# Substitutions in a minibinder against a viral tail assembly chaperone

The target was the tail assembly chaperone from Prokaryotic dsDNA virus sp.

Target sequence: MANKKRGFIDLQIGGKKRTLHFSMNFWSEFTEQMNIPLQDIGLAFEKGISLKGIRALIYSALLANDQEQGNVIDYTLFSVGTWLDNLDSEKINDIVQTMLESKILGISMSENVKPGKAKPSKAK

Starting binder sequence: SPLEEIIEEFLEMYKSLKDLKDRIALGMSVLEAIFQAEANGLNTKEEIAEKIKKALERFKEKLKKSQ

Predicted starting complex, target first:
């Protein structure tokens, strides 16, 4: 699961090339859209992949990128819903994989995650 | 490190799952563990790794029960 540009994926969607970014801005928006606290995010797809869930995921990542870049927002949540017809399951898998890798692989490389303090165990 | 080791274990398990639903469920469980650790102020590699390890163990048990 190597990703040269971690947390970013480009899609041809909604009539042009658009970029999704799975930043903390994404997580803030996605949890609001799903009405799930971040600490309970494991519930988002627990019973399977829902169209509302995928719609919220893609919209939130598009919004995160475009707001970070200062781009014009020319879509709504429902606009993204109409675009889902053009995404196959392989592309959805790629999108979700990028989302997961953004945080999970990022935590191992984060400068904010500190090495363990001096403890008897040799966990390293 | 323990964190790098458990992340590699996660990646191996993730690749071994063929069903997209199971992959997403696993990934979201690990994400939840990380976000919960951060919310509780656990910020060392060892503490985060332990949370991830427990999430992987719980997922393995769920997978066995759904057999």

All structures and binding effects described here were computed, and however plausible, they remain unmeasured predictions.

## Helix 2 and neighboring positions

The first mutant combined Met28Leu and Val30Thr in the binder's second helix, where Met28 had packed against target Ile41 and Phe45, and Val30 against target Ile104. It ranked lower than the starting design. Leu28 kept Phe45 but traded Ile41 for target Leu100, while Thr30 still met Ile104. Either the branched leucine or a hydroxyl beside a nonpolar partner may have fitted less well.

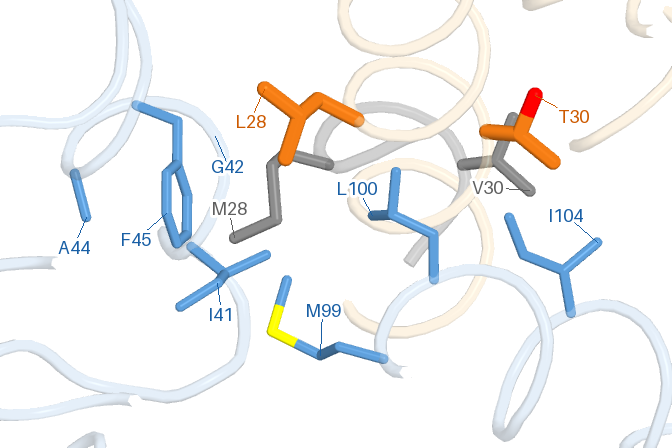
Met28Leu and Val30Thr near target Ile41, Phe45, Leu100 and Ile104, with old side chains gray, new ones orange and target residues blue. Here and below, any dashes link polar atoms that lie close in one sampled model; some don't hold up in repeat predictions, and the text doesn't count them.

Ser29Gly and Lys62Arg replaced binder residues that had no steady contact with the target. This mutant outperformed the starting design in silico and became the current lead. Neither new residue formed a steady contact, so the interface did not explain the gain.

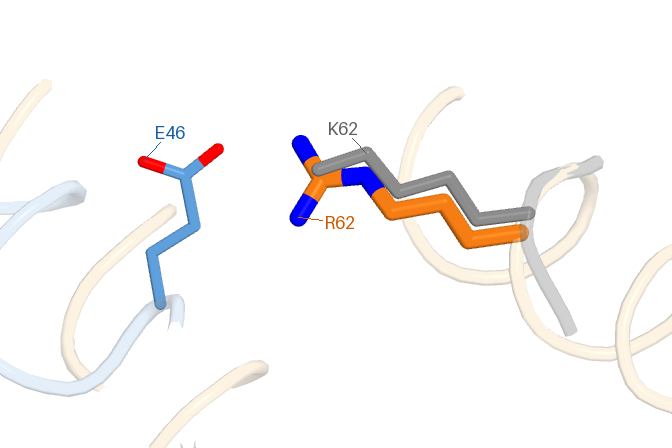
Lys62Arg, shown with target Glu46.

Ile24Tyr, Val30Trp, Lys45Asp and Glu46Ala were introduced together. Ile24 had rested on target Phe45, Ile49 and Val96, and Val30 on target Ile104. In helix 3, Lys45 had met target Val113 and Pro115 and shared a backbone hydrogen bond with target Lys114, while Glu46 grazed target Gly116 and Lys117. The mutant was far inferior by the score, and no reliable binding arrangement emerged. The large aromatic rings may have crowded the interface, although no substitution was isolated.

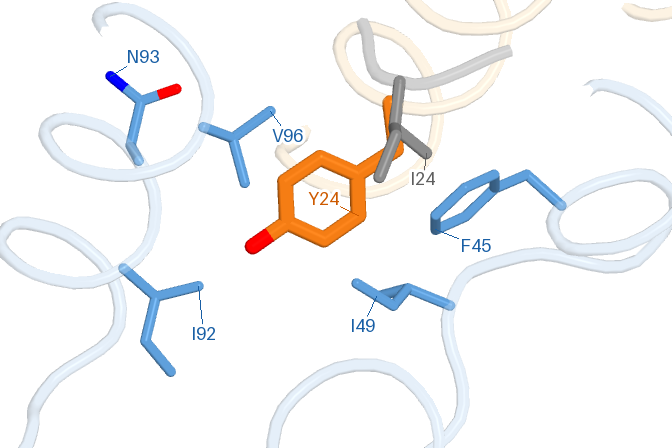
Ile24Tyr among target Phe45, Ile49 and Val96.

Phe35Trp enlarged a binder ring that lay against target Trp27, Leu38, Ile41 and Lys103. The ranking was essentially unchanged, and the current lead was retained. Trp35 kept the same partners, and binder Arg23 gained a hydrogen bond to target Asn93. The site appeared to accept either aromatic residue.

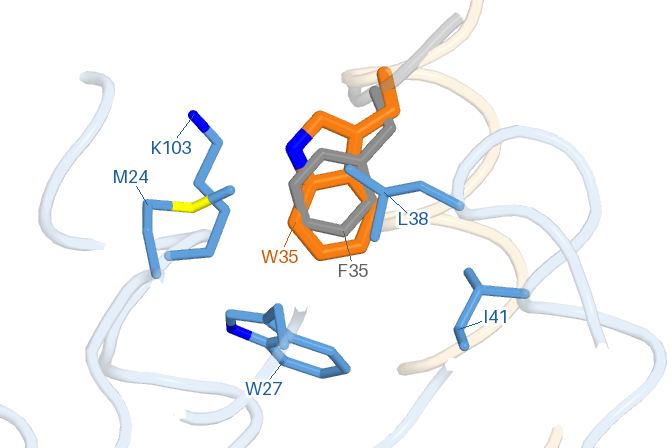
Phe35Trp beside target Trp27, Leu38, Ile41 and Lys103.

## The face against target Gln97 to Ser108

Tyr14Arg was paired with Val30Trp. Binder Tyr14, in helix 1, had packed on target Gln97 and Leu100, and Val30 on target Ile104. Binding was predicted to be much weaker. Arg14 retained only Leu100, and although Trp30 touched Ile104, binder Leu31 and Ile34 lost that partner and binder Leu11 lost target Leu105. The tryptophan may have wedged its neighbors away, and removal of the tyrosine ring could also have contributed.

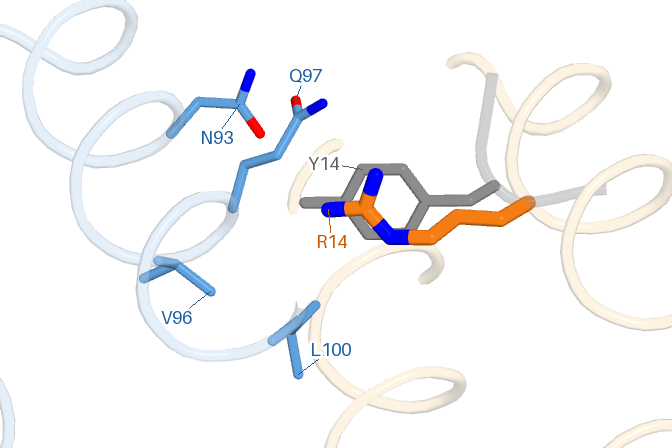
Tyr14Arg near target Gln97 and Leu100.

The next mutant carried Ile24Tyr and Leu31Lys. Ile24 had contacted target Phe45, Ile49 and Val96, while Leu31 sat among target Trp27, Leu100, Lys103 and Ile104. It ranked far lower and could not be placed on the target with confidence. Lysine would bring a positive charge into a largely nonpolar site beside Lys103, a plausible penalty, but Tyr24 might equally have been too bulky.

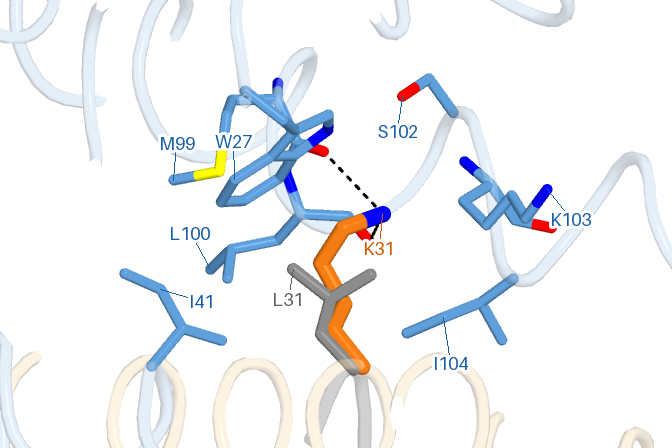
Leu31Lys among target Trp27, Leu100, Lys103 and Ile104.

Leu3Phe altered a residue near the binder's N-terminus that only brushed target Ile107, Ser108 and Val113. The mutant underperformed in silico. Phe3 packed on Ile107 and Ser108, and binder Lys45 reached target Glu111. However, binder Leu11 lost target Leu105, and binder Asn43 and Lys45 lost their backbone hydrogen bonds to target Lys114. The ring seemed to gain local packing by disturbing the adjacent target loop.

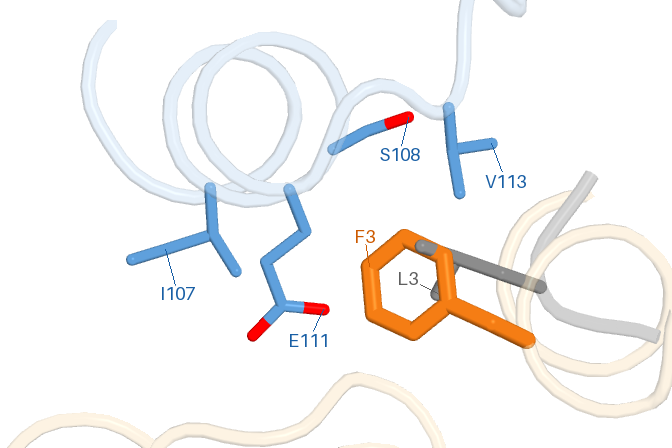
Leu3Phe near target Ile107, Ser108, Glu111 and Val113.

## The ends of helix 2 and the start of helix 3

Ile24Leu changed the branching of the binder side chain that met target Phe45, Ile49 and Val96. This mutant was predicted to bind more tightly and became the current lead. Leu24 had the same partners, so the contacts offered no direct explanation. Leucine's greater helix propensity, or a better shape match, may have helped.

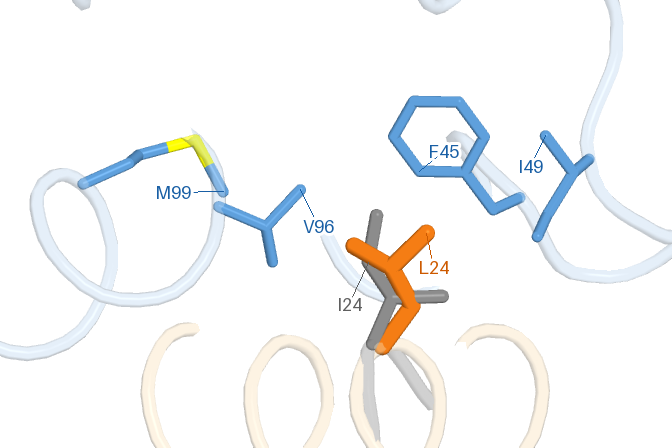
Ile24Leu beside target Phe45, Ile49 and Val96.

Lys21Arg kept the positive charge at a binder position in marginal contact with target Ile49. By the score it was about level with the current lead, and it was not adopted. Arg21 packed more fully on Ile49, apparently too peripheral a contact to matter.

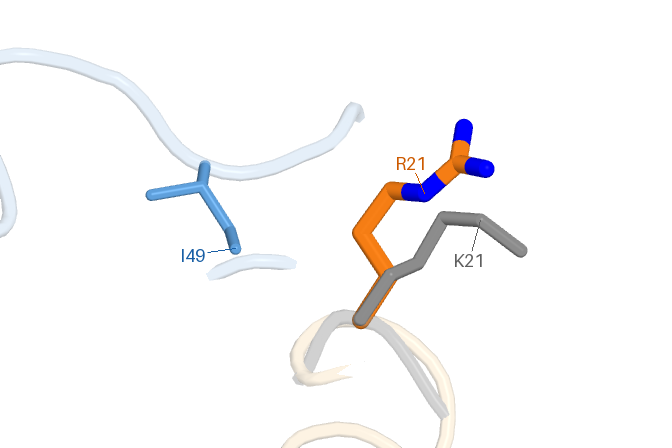
Lys21Arg next to target Ile49.

Glu46Asp shortened an acidic binder side chain that lay on target Gly116. The mutant performed comparably in silico and was set aside. Asp46 only skimmed Gly116 and target Ala118, suggesting that the original packing had contributed little.

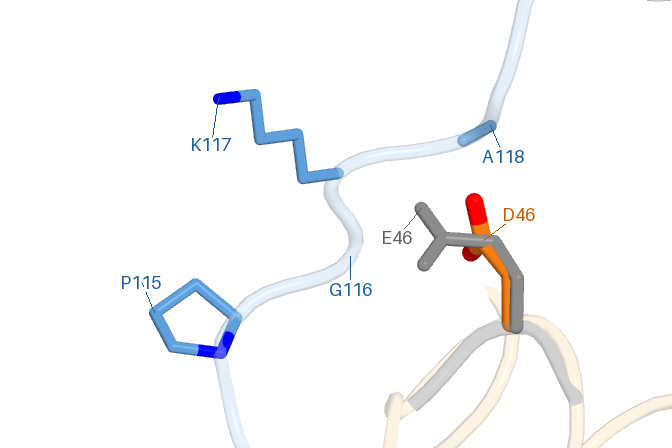
Glu46Asp near target Pro115, Gly116, Lys117 and Ala118.

Gln36Asp and Glu38Ser were made together. Binder Gln36 had packed on target Gln39 and hydrogen-bonded to its backbone, and Glu38 had formed a salt bridge with target Lys103. The pair ranked far below the current lead. Neither shorter residue held a steady contact with the target. These polar interactions probably depended on side-chain reach and, at position 38, on negative charge, though their separate contributions were unresolved.

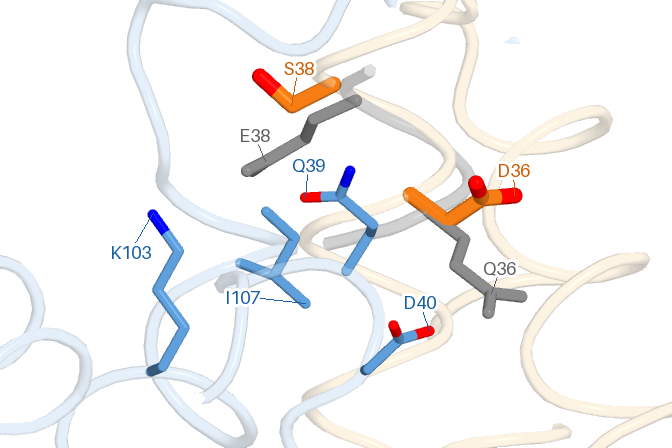
Gln36Asp and Glu38Ser near target Gln39, Asp40 and Lys103.

Another mutant combined the reversion Gly29Ser with Glu32Ser, Asn40Gln and Ser66Ala. Of the original residues, only Glu32 had steadily engaged the target, packing on Gln39, Asp40 and Gly42 and hydrogen-bonding to the Gly42 backbone, despite sharing the charge of Asp40. Predicted binding was weaker. Ser32 instead bonded to the backbone of target Gln39 and met target Ile41, Ser29 grazed Gly42, and the other two stayed clear. Relieving the charge repulsion may not have offset the lost Glu32 contacts, or the reversion may have undone the earlier gain.

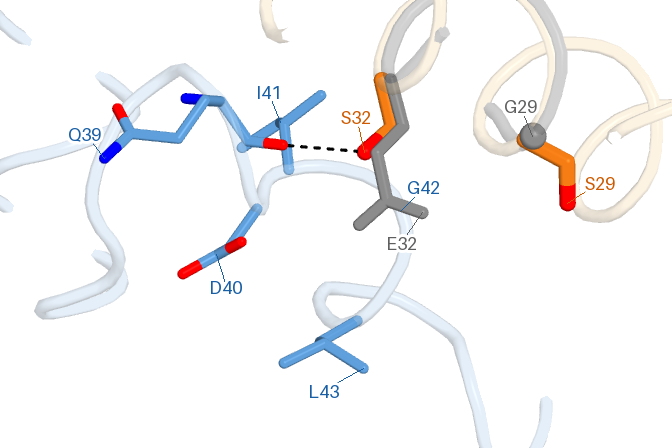
Glu32Ser and Gly29Ser beside target Gln39, Asp40, Ile41 and Gly42.

## Helices 1 and 2 and the periphery

Lys21Asn and Leu24Gln replaced the binder's light contact with target Ile49 and its packing on target Phe45, Ile49 and Val96, respectively. The mutant ranked about equally, leaving the current lead in place. Asn21 met target Gly48, and Gln24 packed on Ile49 and hydrogen-bonded to its backbone. Binder Leu20 lost Ile49 and Val96, but binder Ala25, Met28 and Leu31 gained target Glu46, Ile49 and Ile41, respectively. The new interactions may have balanced the lost nonpolar packing.

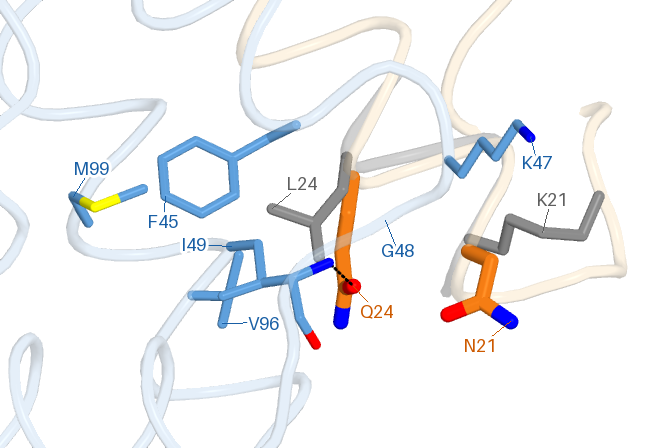
Leu24Gln and Lys21Asn near target Phe45, Gly48, Ile49 and Val96.

Gly27Asp, Ile34Tyr, Phe35Trp and Asn43Tyr were tested as a group. Binder Gly27 had lain just within reach of target Leu100 and Ile104, and Ile34 had packed on target Lys103, Ile104 and Ile107. Phe35 had met target Trp27, Leu38, Ile41 and Lys103, and Asn43 had made a backbone hydrogen bond with target Lys114. The mutant underperformed severely in silico, with no dependable model of the complex. Because Phe35Trp alone had been tolerated, the likelier causes included a charge facing nonpolar residues at position 27 and excess bulk at 34.

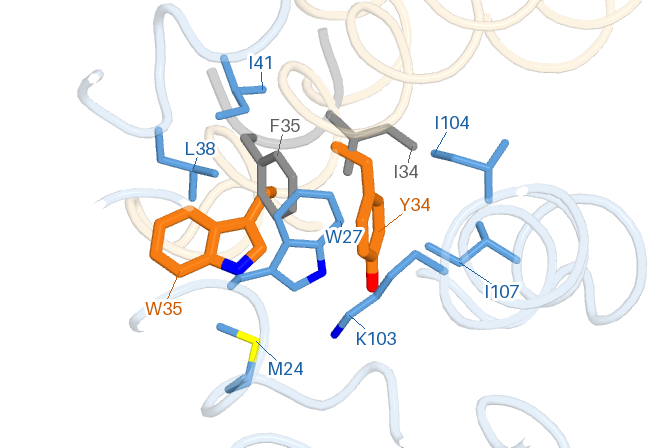
Phe35Trp and Ile34Tyr near target Trp27, Leu38, Lys103, Ile104 and Ile107.

Tyr14Lys and Leu24Glu placed charges where the binder had packed on target Gln97 and Leu100, and on target Phe45, Ile49 and Val96, respectively. This mutant was inferior by the score. Lys14 formed a hydrogen bond with Gln97 and a salt bridge with target Glu101, but Glu24 kept only Val96. Binder Leu20 lost Ile49 and Val96, while binder Met28 traded target Met99 for Leu100. The added polar bonds apparently did not repay the lost packing.

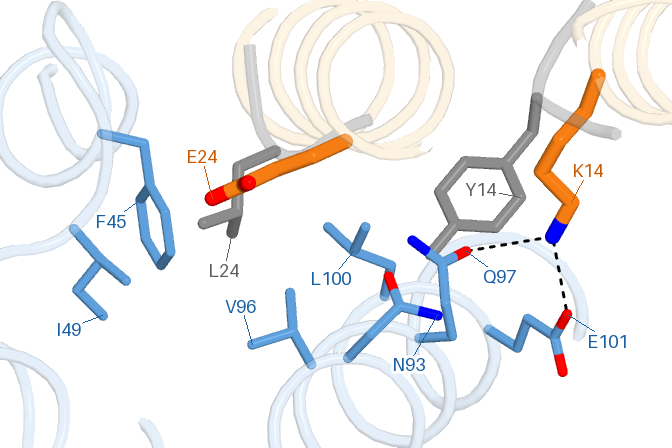
Leu24Glu and Tyr14Lys near target Phe45, Val96, Gln97, Leu100 and Glu101.

Leu20Ser was combined with Glu32Ile. Binder Leu20 had covered target Ile49, Asn93 and Val96, and Glu32 had lain along target Gln39, Asp40 and Gly42, with a hydrogen bond to the Gly42 backbone. The mutant was predicted to bind far more weakly. Ser20 scarcely reached Asn93, Ile32 retained only packing on Gly42, and binder Leu24 lost Val96. Serine was probably too small for the nonpolar patch, and the isoleucine side chain could not hydrogen-bond.

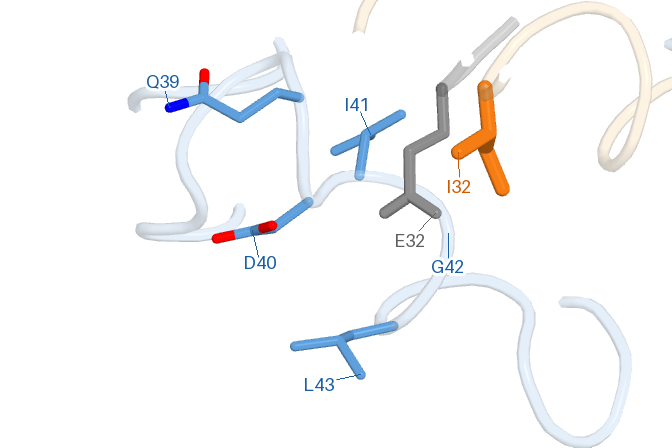
Glu32Ile beside target Gln39, Asp40 and Gly42.

Tyr14Leu and Leu24Gln again altered the binder residues facing target Gln97 and Leu100, and target Phe45, Ile49 and Val96. The combination ranked much lower. Leu14 hardly touched Gln97, and Gln24 met only Val96, without its earlier hydrogen bond. Binder Leu20 lost Ile49 and Val96, and binder Met28 lost target Met99. Since Gln24 had been tolerated alongside Asn21, loss of the tyrosine was a reasonable suspect, although the glutamine also sat differently here.

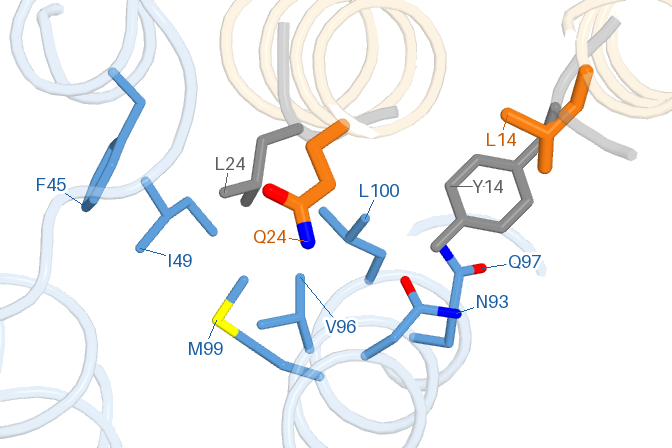
Leu24Gln and Tyr14Leu near target Phe45, Ile49, Val96, Gln97 and Leu100.

Lys65Ala and Ser66Glu changed C-terminal binder residues with no steady target contact. Predicted binding was about the same, and the substitutions were not kept. Both new residues remained away from the target, consistent with the neutral result.

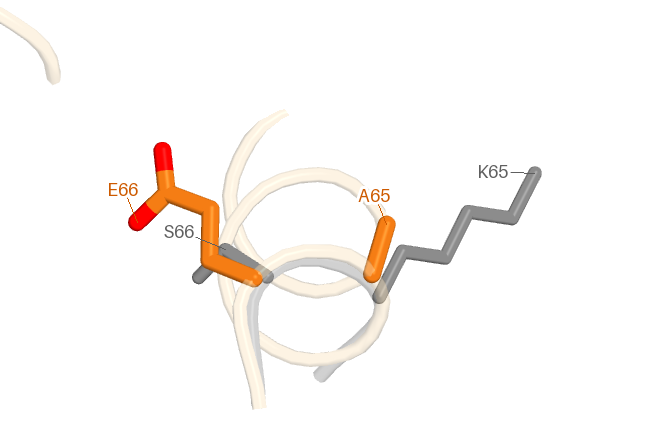
Lys65Ala and Ser66Glu, with no target residue near enough to be drawn.

Leu11Phe, Ala25Arg, Asn43Asp and Leu63Tyr were introduced together. Binder Leu11 had packed on target Leu105, and Asn43 had shared a backbone hydrogen bond with target Lys114, whereas Ala25 and Leu63 had no steady partners. The mutant was superior by the score and became the current lead. Phe11 spread across target Glu101, Ile104 and Leu105. Arg25 brushed target Phe45 and Glu46, Asp43 brushed target Val113, and Tyr63 made no steady contact. The backbone bonds from binder positions 43 and 45 to Lys114 were lost. Broader packing by Phe11 was a plausible source of the gain, but it was not tested alone.

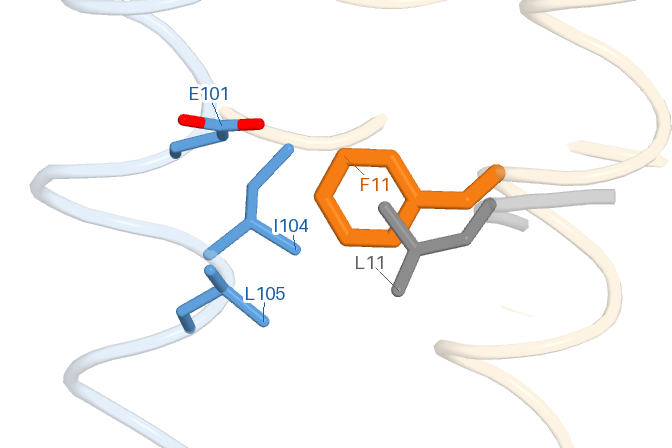
Leu11Phe against target Glu101, Ile104 and Leu105.

## The overall interface

The best design carried Leu11Phe, Ile24Leu, Ala25Arg, Ser29Gly, Asn43Asp, Lys62Arg and Leu63Tyr. It ranked far higher than the starting design, and its interface was predicted with confidence.

Final binder sequence: SPLEEIIEEFFEMYKSLKDLKDRLRLGMGVLEAIFQAEANGLDTKEEIAEKIKKALERFKERYKKSQ

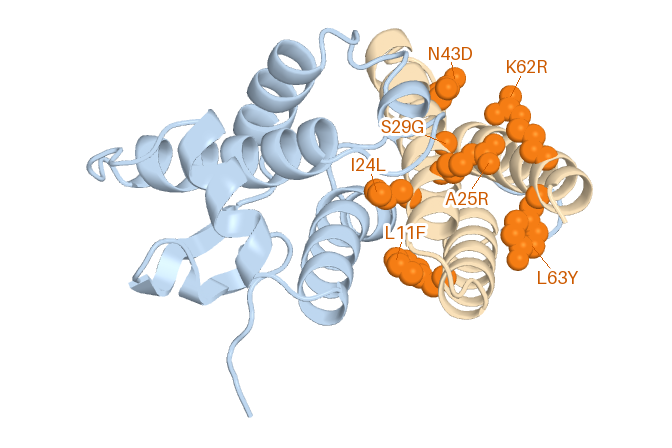
The final complex, with the target pale blue, the binder pale orange and side chains that differ from the start shown as orange spheres.

The predictions favored a largely nonpolar face on binder helix 2. Leu20 and Leu24 covered target Ile49 and Val96, Met28 met target Phe45, and Val30, Leu31 and Ile34 surrounded target Ile104. Position 35 accepted phenylalanine or tryptophan against target Trp27 and Leu38. Leucine was preferred to isoleucine at 24, where glutamine was tolerated in only one context. On helix 1, the better-ranked designs had aromatic residues at 11, against target Ile104 and Leu105, and at 14, against target Leu100.

At the rim, the predictions favored long polar side chains: binder Glu32 and Gln36 along target Gln39 to Gly42, and binder Glu38 paired with target Lys103. They argued against phenylalanine at binder position 3. On the less certain evidence of combined substitutions, they also disfavored large rings at 24, 30 and 34, charges at 24, 27 and 31, replacement of Tyr14, and shorter side chains at 20, 32, 36 and 38.